# Walking an antibody across a LysR helix-turn-helix surface

The starting design is an antibody Fv whose heavy-chain and light-chain loops both rest on the target, a segment of a LysR-family helix-turn-helix regulatory protein from Pseudomonadota.

Target: MGLDDALIFTRVVEQHSFTSAAVTLGMQKSTVSRRIAQLEERLGVRLLNRTTRKLRLTEVGQAYYERCRQIM

Starting design: VH: EVQLVQSGAEVKKPGSSVKVSCKASGGTFLKYQLSWVRQAPGQGLEWMGAIDPSSGDTNYAQKFQGRVTITADESTSTAYMELSSLRSEDTAVYYCARLYDYRGPLAYWGQGTLVTVSS VL: NFMLTQPHSVSESPGKTVTISCTRSSGSIDEEFVQWYQQRPGSAPTTVIYEDSQRPSGVPDRFSGSIDSSSNSASLTISGLKTEDEADYYCQSLDTSVGYVIFGGGTKLTVL

Folding the sequences together gives this model.
Amino acid sequence: MGLDDALIFTRVVEQHSFTSAAVTLGMQKSTVSRRIAQLEERLGVRLLNRTTRKLRLTEVGQAYYERCRQIM
Amino acid sequence: EVQLVQSGAEVKKPGSSVKVSCKASGGTFLKYQLSWVRQAPGQGLEWMGAIDPSSGDTNYAQKFQGRVTITADESTSTAYMELSSLRSEDTAVYYCARLYDYRGPLAYWGQGTLVTVSS
Amino acid sequence: NFMLTQPHSVSESPGKTVTISCTRSSGSIDEEFVQWYQQRPGSAPTTVIYEDSQRPSGVPDRFSGSIDSSSNSASLTISGLKTEDEADYYCQSLDTSVGYVIFGGGTKLTVL
Repeated sequence: MGLDDALIFTRVVEQHSFTSAAVTLGMQKSTVSRRIAQLEERLGVRLLNRTTRKLRLTEVGQAYYERCRQIM
Repeated sequence: EVQLVQSGAEVKKPGSSVKVSCKASGGTFLKYQLSWVRQAPGQGLEWMGAIDPSSGDTNYAQKFQGRVTITADESTSTAYMELSSLRSEDTAVYYCARLYDYRGPLAYWGQGTLVTVSS
Repeated sequence: NFMLTQPHSVSESPGKTVTISCTRSSGSIDEEFVQWYQQRPGSAPTTVIYEDSQRPSGVPDRFSGSIDSSSNSASLTISGLKTEDEADYYCQSLDTSVGYVIFGGGTKLTVL
């Protein structure tokens, strides 16, 4: 797991938006989306759910986010 | 692979209700929001509402608020859309669909269910 | 809510290139991903582009999607047109402020 992927994930969570995180990180939003999907694949879990109203953390995603915040 | 299989065509009288089912295969039912989209003959796609099966939360387009109820049964991996107080204008093909999900590339659409409202 | 406006119809000859526009009426097209669906008569829609520009497996590379922030629009481009491409095409995005899925009005593509 790279620090870059944890940073990307944290930004998406804090900004509630792939688009806002992408702007902040200087990345295309499709790249942000793909990097998070790759992170989840490596971890074997889903961290985020997207609904029509909001980007939501899964239970595992909440725990992972809290750990990422402690390190950063 | 996700497949969405819908119940068969229905013929209904004005003022009645219809309940269309949508069964998800592949054991992914709880993971994704499920939408209902209809298409009147010769017309475009019209989003009706959605359910998040993991929380049971629903959201309905304002046009259908008060007439549509979307439910989910986890034990059968089946979602339902019920539309009440039917009018002739409700004649359409009704689709269940898993629309956009950032992890996977694809919306998955059911085969559609024709509901005809006529006297 | 915003609207997504598409031309009602477009036509072009086999082998040529066509572009179908999808213009967002308010707010930025960049706020949420745009998907494109193909619908042949009598069939359910199928995805030809997701996340602005990505092709699902099995979709030919002559289908491409793009975003133009300056015109506040998305585009579906189909090169090397084939008669089998004759279909209705819909763009789709999200209005997360109200939690709605927004479809464009649809474009009938005719291959002459």

All structures and binding effects here are inferred by computation rather than observed. Numbering runs sequentially along each chain, not by an antibody scheme.

Heavy-chain Tyr102, in CDR-H3, lies against target Phe18, Ile36, Glu40 and Leu48 and hydrogen-bonds to that glutamate, which also forms a salt bridge with heavy-chain Arg103. CDR-H1 and CDR-H2 reach target Arg46, Thr51 and Thr52. The light chain covers target Thr19, Lys29, Ser30 and Ser33 on the helices, and Arg50 on a strand.

Each step modifies the template, meaning the best design so far, and is compared with it.

## Step 1: heavy-chain Y32E + R103K

The Y32E + R103K variant is predicted to bind about as well as the template. Heavy-chain Tyr32 only grazes target Arg46, whereas Glu32 forms a salt bridge with it. Heavy-chain Lys103, however, loses arginine's bridge to target Glu40 and stays near the positive Arg46. Gain and loss may cancel, and neither substitution is kept.

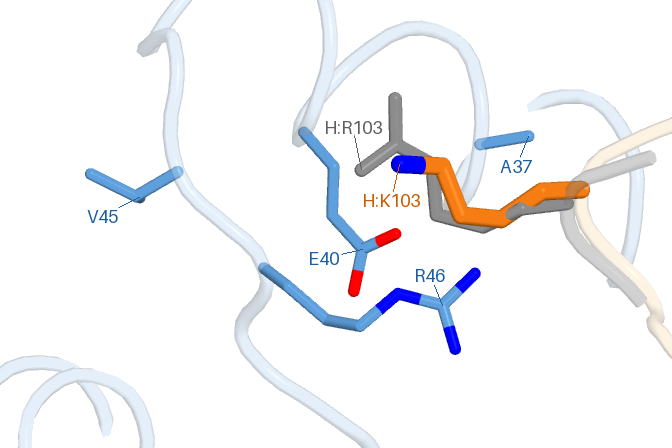
Heavy-chain R103K, with the old side chain gray, the new one orange, and target Ala37, Glu40, Val45 and Arg46 blue. Here and below, any dashes link polar atoms that lie close in one sampled model; the text follows the consensus of the predictions, so the two can differ.

## Step 2: heavy-chain D52E + Y100E + light-chain F33D

For D52E + Y100E + F33D, the computed verdict is a loss. In the template, heavy-chain Asp52 meets target Thr51, heavy-chain Tyr100 brushes target Ser33, and light-chain Phe33 covers target Lys29, Ser30 and Ser33. The variant cannot be placed reliably and is dropped. Trading two rings for carboxylates plausibly removes useful packing.

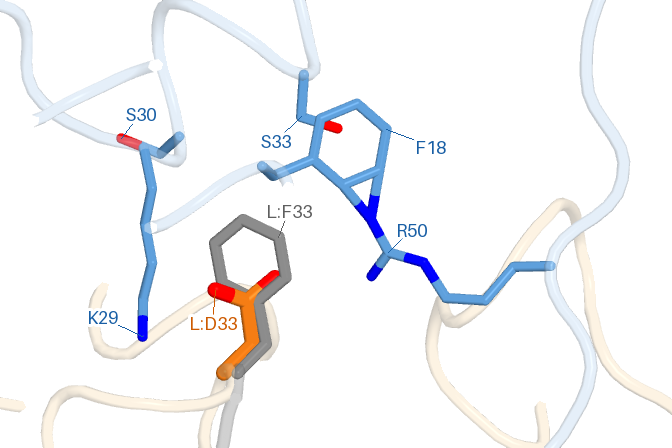
Light-chain F33D, laid onto the template's pose, with target Phe18, Lys29, Ser30, Ser33 and Arg50.

## Step 3: heavy-chain K31D

The K31D variant is expected to bind about as well as the template. Heavy-chain Asp31 keeps lysine's backbone hydrogen bond to target Arg46 and adds packing and a salt bridge. The cost of stripping water from both charges may offset their attraction. The template stays.

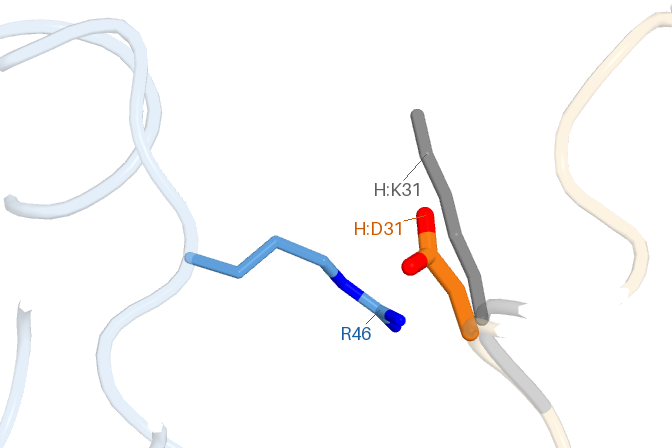
Heavy-chain K31D beside target Arg46.

## Step 4: heavy-chain Q33E + D52I + light-chain E31D

The predicted binding call for Q33E + D52I + E31D is no change. Heavy-chain Glu33 retains glutamine's contacts with target Thr51 and Thr52 and adds a hydrogen bond to the latter. Heavy-chain Ile52 still rests on target Thr51, and light-chain Asp31 still bonds through its backbone to target Thr19. With the contacts largely preserved, a tie seems reasonable. Nothing is carried forward.

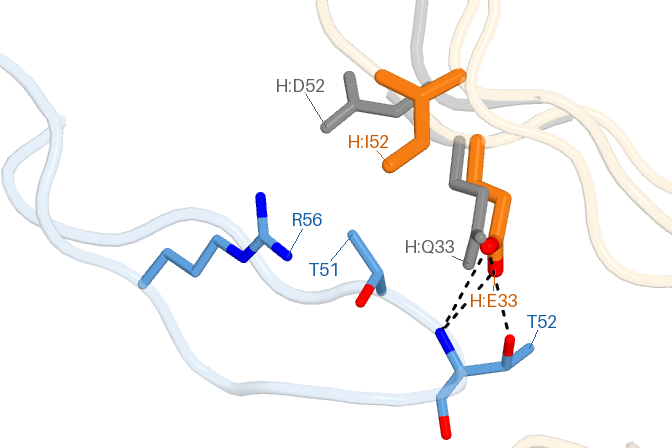
Heavy-chain Q33E + D52I with target Thr51, Thr52 and Arg56.

## Step 5: light-chain E32T

If E32T is applied, binding is predicted to fall sharply. Light-chain Glu32 only skims target Thr19 and Lys29, yet threonine leaves the complex without a dependable arrangement. Those faint contacts do not explain the result, though the acid may complement nearby target Lys29 and Arg50. Glutamate stays.

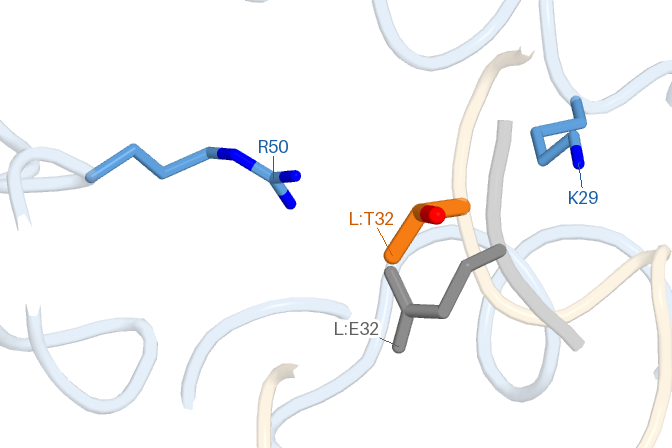
Light-chain E32T with target Lys29 and Arg50.

## Step 6: heavy-chain K31D + Q33E + Y102F

The K31D + Q33E + Y102F variant binds better, by prediction. Heavy-chain Asp31 again bridges to target Arg46, and heavy-chain Glu33 adds its bond to target Thr52. Heavy-chain Phe102 gives up tyrosine's hydrogen bond to target Glu40 but keeps its packing, extends it to target Ala37, and gains a backbone bond to target Ser33.

This largely nonpolar patch may prefer a ring without a hydroxyl. The other two substitutions appeared in neutral steps, but Y102F is not isolated, so the credit is shared. All three enter the template.

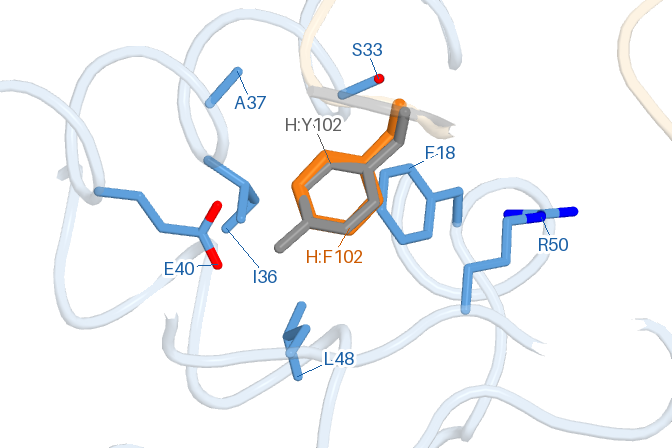
Heavy-chain Y102F among target Phe18, Ser33, Ile36, Ala37, Glu40, Leu48 and Arg50.

## Step 7: heavy-chain L99Q + D101N

For L99Q + D101N, the computed verdict is a loss. Neither original residue touches the target steadily. Heavy-chain Gln99 gains a hydrogen bond to the backbone of target Arg50, while heavy-chain Asn101 remains unengaged and heavy-chain Arg103 loses its bond to the backbone of target Leu48. A shift in CDR-H3 may outweigh the new contacts. The pair is discarded.

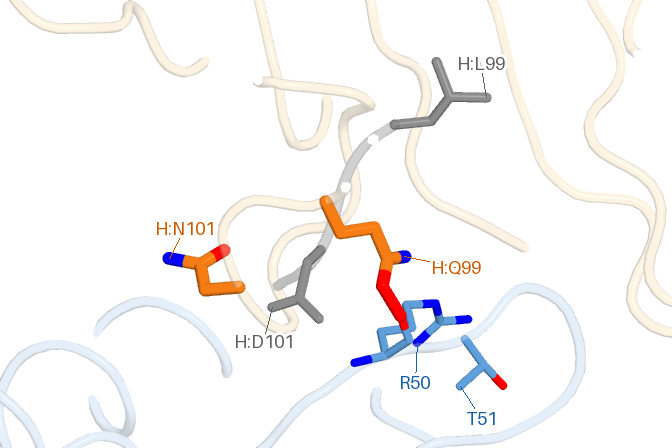
Heavy-chain L99Q + D101N with target Arg50 and Thr51, the old binder laid onto the new pose.

## Step 8: heavy-chain S54G + L99Q + light-chain F33M

The S54G + L99Q + F33M variant is expected to bind far less avidly than the template. It removes the heavy-chain Ser54 hydroxyl that bonds to target Arg56, makes heavy-chain position 99 polar, and replaces the light-chain ring over target Lys29, Ser30 and Ser33. No trustworthy pose emerges, so lost packing and a looser CDR-H2 are only possible causes. The template stands.

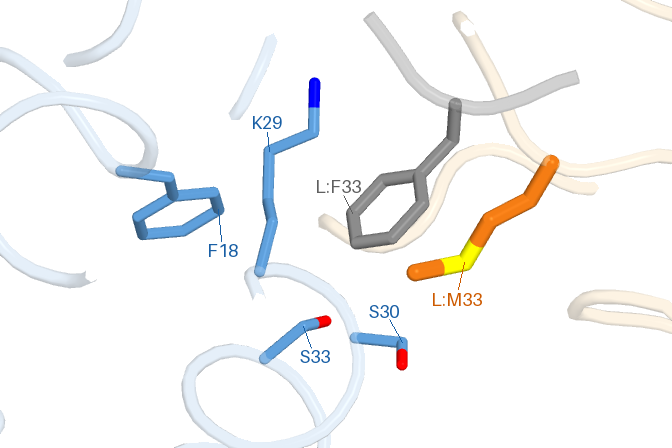
Light-chain F33M with target Phe18, Lys29, Ser30 and Ser33.

## Step 9: heavy-chain G104I

The predicted binding call for G104I is a gain. Neither glycine nor isoleucine makes steady contact with the target here, although the backbone of heavy-chain Thr58 gains a bond to target Arg53. Local contacts offer no explanation, but a branched residue may restrict CDR-H3 to a useful shape. The substitution joins the template.

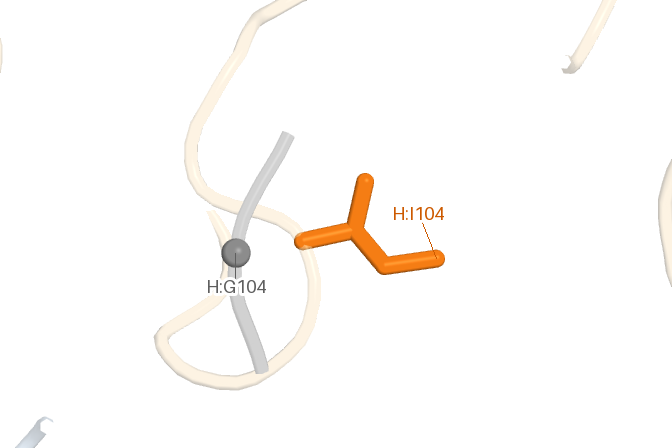
Heavy-chain G104I, with no target residue near enough to draw.

## Step 10: light-chain D30W + D52Q + T96Q

If D30W + D52Q + T96Q is applied, modelled binding goes down. Light-chain Trp30 keeps the backbone bonds to target Thr19 and Lys29 and adds packing against that threonine. Light-chain Gln52 loses aspartate's salt bridge to target Lys29, while light-chain position 96 remains peripheral. Removing two acids near a lysine may cost more than the packing returns. None is kept.

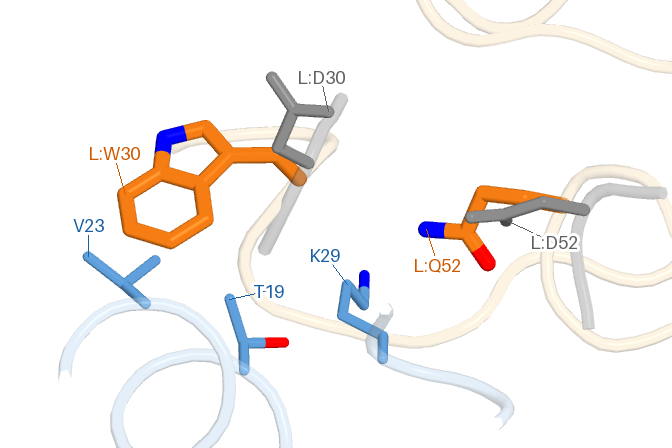
Light-chain D30W + D52Q with target Thr19, Val23 and Lys29.

## Step 11: heavy-chain Y32F + light-chain D30E + G99L

The Y32F + D30E + G99L variant is predicted to bind far worse. Heavy-chain Phe32 cannot make the hydrogen bond that tyrosine now offers target Arg46, while light-chain Glu30 preserves aspartate's backbone bonds. Light-chain Leu99 trades glycine's backbone bond to target Thr52 for packing against target Thr52, Arg53 and Lys54. Heavy-chain Thr58 and Asn59 lose hold of target Arg53, suggesting that the added bulk disturbs this loop. The template is unchanged.

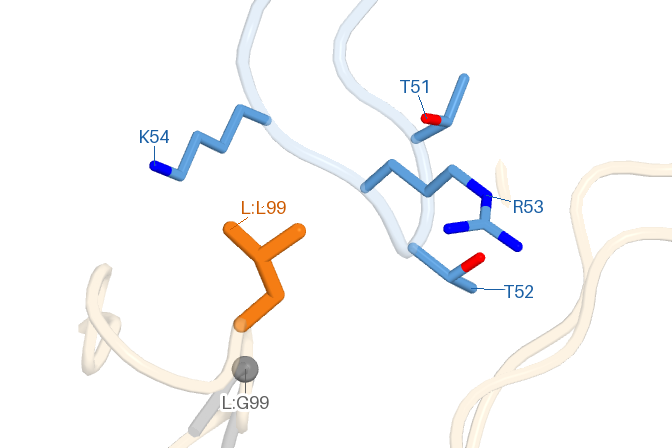
Light-chain G99L with target Thr51, Thr52, Arg53 and Lys54.

## Step 12: heavy-chain D101I + light-chain D52Y + G99D

For D101I + D52Y + G99D, the computed verdict is a large loss. In the template, heavy-chain Asp101 grazes target Arg50, light-chain Asp52 pairs with target Lys29, and light-chain Gly99 bonds to target Thr52. The variant's placement is too uncertain to read. Lost charge pairing and crowding at the glycine site could both contribute, and all three substitutions are dropped.

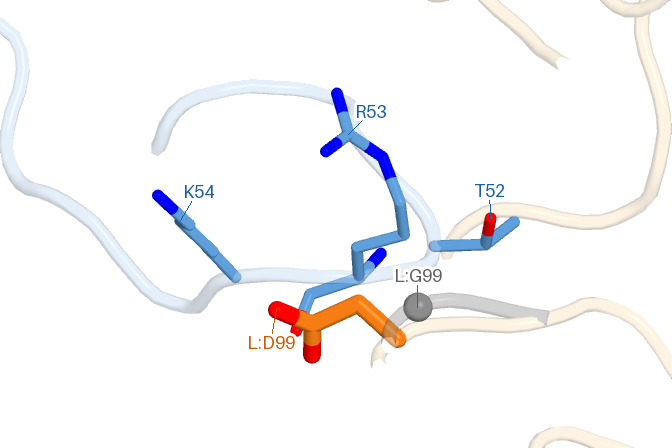
Light-chain G99D with target Thr52, Arg53 and Lys54.

## Step 13: heavy-chain Y32Q + E33H + light-chain F33M

The Y32Q + E33H + F33M variant is expected to bind much less avidly than the template. Heavy-chain Gln32 loses tyrosine's bond to target Arg46, and the neighboring heavy-chain Asp31 loses its salt bridge. Heavy-chain His33 keeps glutamate's packing but not its hydrogen bonds to target Thr52. Light-chain Met33 holds target Lys29 but no longer covers target Ser30 and Ser33. The damage seems spread across the interface, and the template stays.

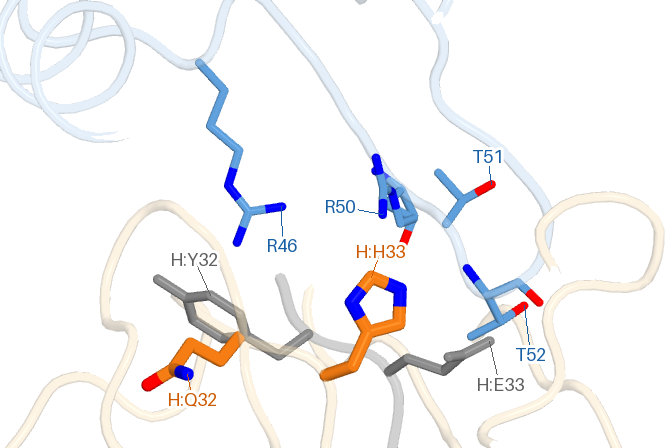
Heavy-chain E33H + Y32Q with target Arg46, Arg50, Thr51 and Thr52.

## Step 14: heavy-chain Y100H + light-chain D30Q

The predicted binding call for Y100H + D30Q is a large loss. Heavy-chain His100 loses tyrosine's glancing contact with target Ser33. Light-chain Gln30 keeps the backbone bond to target Lys29 but not the one to target Thr19. These modest changes hardly explain such a drop, so the tyrosine may support its loop, or the aspartate's charge may matter. Both original residues remain.

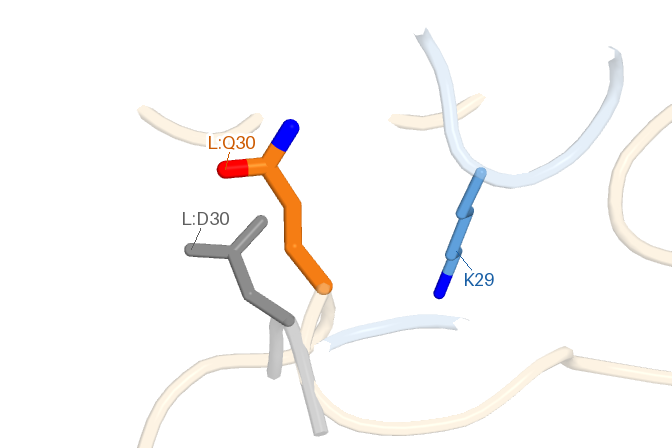
Light-chain D30Q beside target Lys29.

## Step 15: heavy-chain F102V

If F102V is applied, binding is predicted to go down steeply. Heavy-chain Phe102 spans target Phe18, Ile36, Ala37, Glu40 and Leu48, and with valine no convincing complex is found. Valine is also hydrophobic, but probably too short to cover this patch. Phenylalanine is retained.

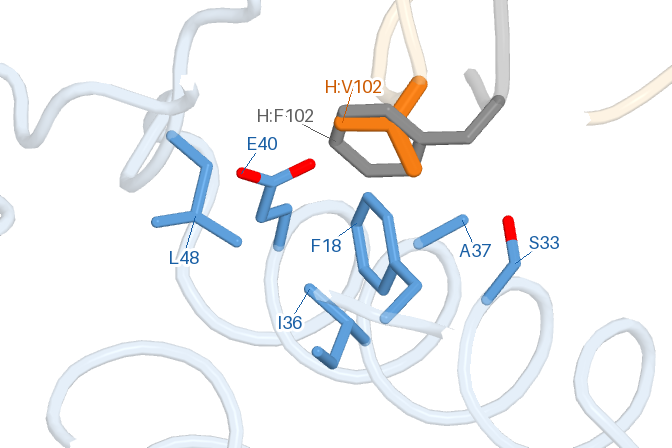
Heavy-chain F102V among target Phe18, Ser33, Ile36, Ala37, Glu40 and Leu48.

## Step 16: heavy-chain D31G

The D31G variant and the template are predicted to bind about equally. Heavy-chain Gly31 replaces aspartate's packing and salt bridge at target Arg46 with a backbone hydrogen bond. Together with step 3, this suggests that the side chain contributes little overall. The template keeps aspartate.

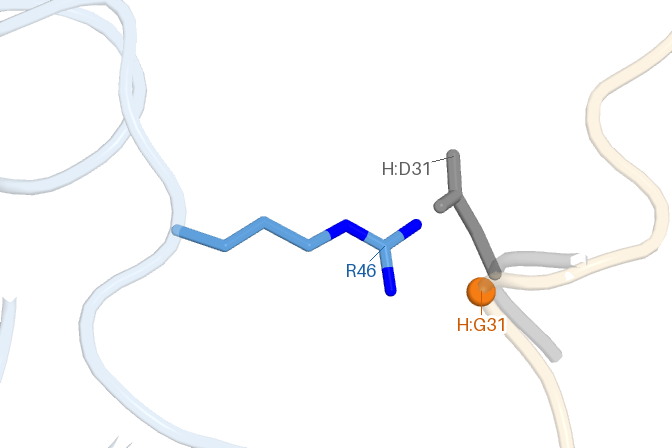
Heavy-chain D31G beside target Arg46.

## Step 17: heavy-chain S55D + L99Q

For S55D + L99Q, the computed verdict is a gain. Both positions previously lacked steady contact. Heavy-chain Asp55 now forms a salt bridge with target Lys54, and heavy-chain Gln99 bonds to the backbone of target Arg50. Heavy-chain Asp57 also pairs with target Arg53, although heavy-chain Arg103 loses its bridge to target Glu40.

A more acidic CDR-H2 plausibly suits this basic stretch. L99Q also appeared in two losing variants, so its own effect is unresolved. The pair enters the template.

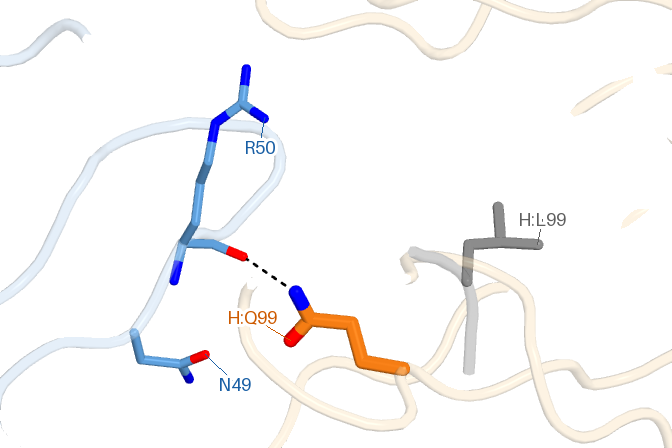
Heavy-chain L99Q with target Asn49 and Arg50, the old binder laid onto the new pose.

## The resulting design

The best design carries heavy-chain K31D + Q33E + S55D + L99Q + Y102F + G104I, with the light chain unchanged. It is predicted to bind far better than the start, and its modelled interface is moderately confident.

Final design: VH: EVQLVQSGAEVKKPGSSVKVSCKASGGTFLDYELSWVRQAPGQGLEWMGAIDPSDGDTNYAQKFQGRVTITADESTSTAYMELSSLRSEDTAVYYCARQYDFRIPLAYWGQGTLVTVSS VL: NFMLTQPHSVSESPGKTVTISCTRSSGSIDEEFVQWYQQRPGSAPTTVIYEDSQRPSGVPDRFSGSIDSSSNSASLTISGLKTEDEADYYCQSLDTSVGYVIFGGGTKLTVL

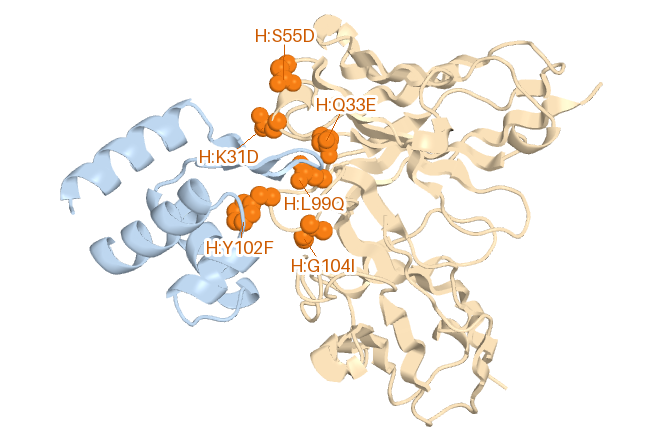
The whole final complex, with the target pale blue, the binder pale orange, and side chains that differ from the start as orange spheres.

## What this target wants from a binder

The predictions favor a large aromatic side chain at heavy-chain position 102, covering the patch around target Phe18, Ile36 and Leu48. Along target Arg50 to Arg56 they favor polar and acidic partners: heavy-chain Glu33 for hydrogen bonds, and heavy-chain Asp52, Asp55 and Asp57 for salt bridges, though none of these is tested alone. Single substitutions support light-chain Glu32, which pairs with target Arg50 in the final model, and heavy-chain Ile104, which seems to act indirectly.

On the less direct evidence of combined substitutions, the predictions also favor keeping light-chain Phe33 against the helices, light-chain Asp30 and Asp52 near target Lys29, and heavy-chain Tyr32 and Tyr100. Heavy-chain position 31 appears tolerant.

They argue against shrinking the central ring, removing light-chain acids near target Lys29, or adding bulk at light-chain Gly99, even when a substitution creates new contacts.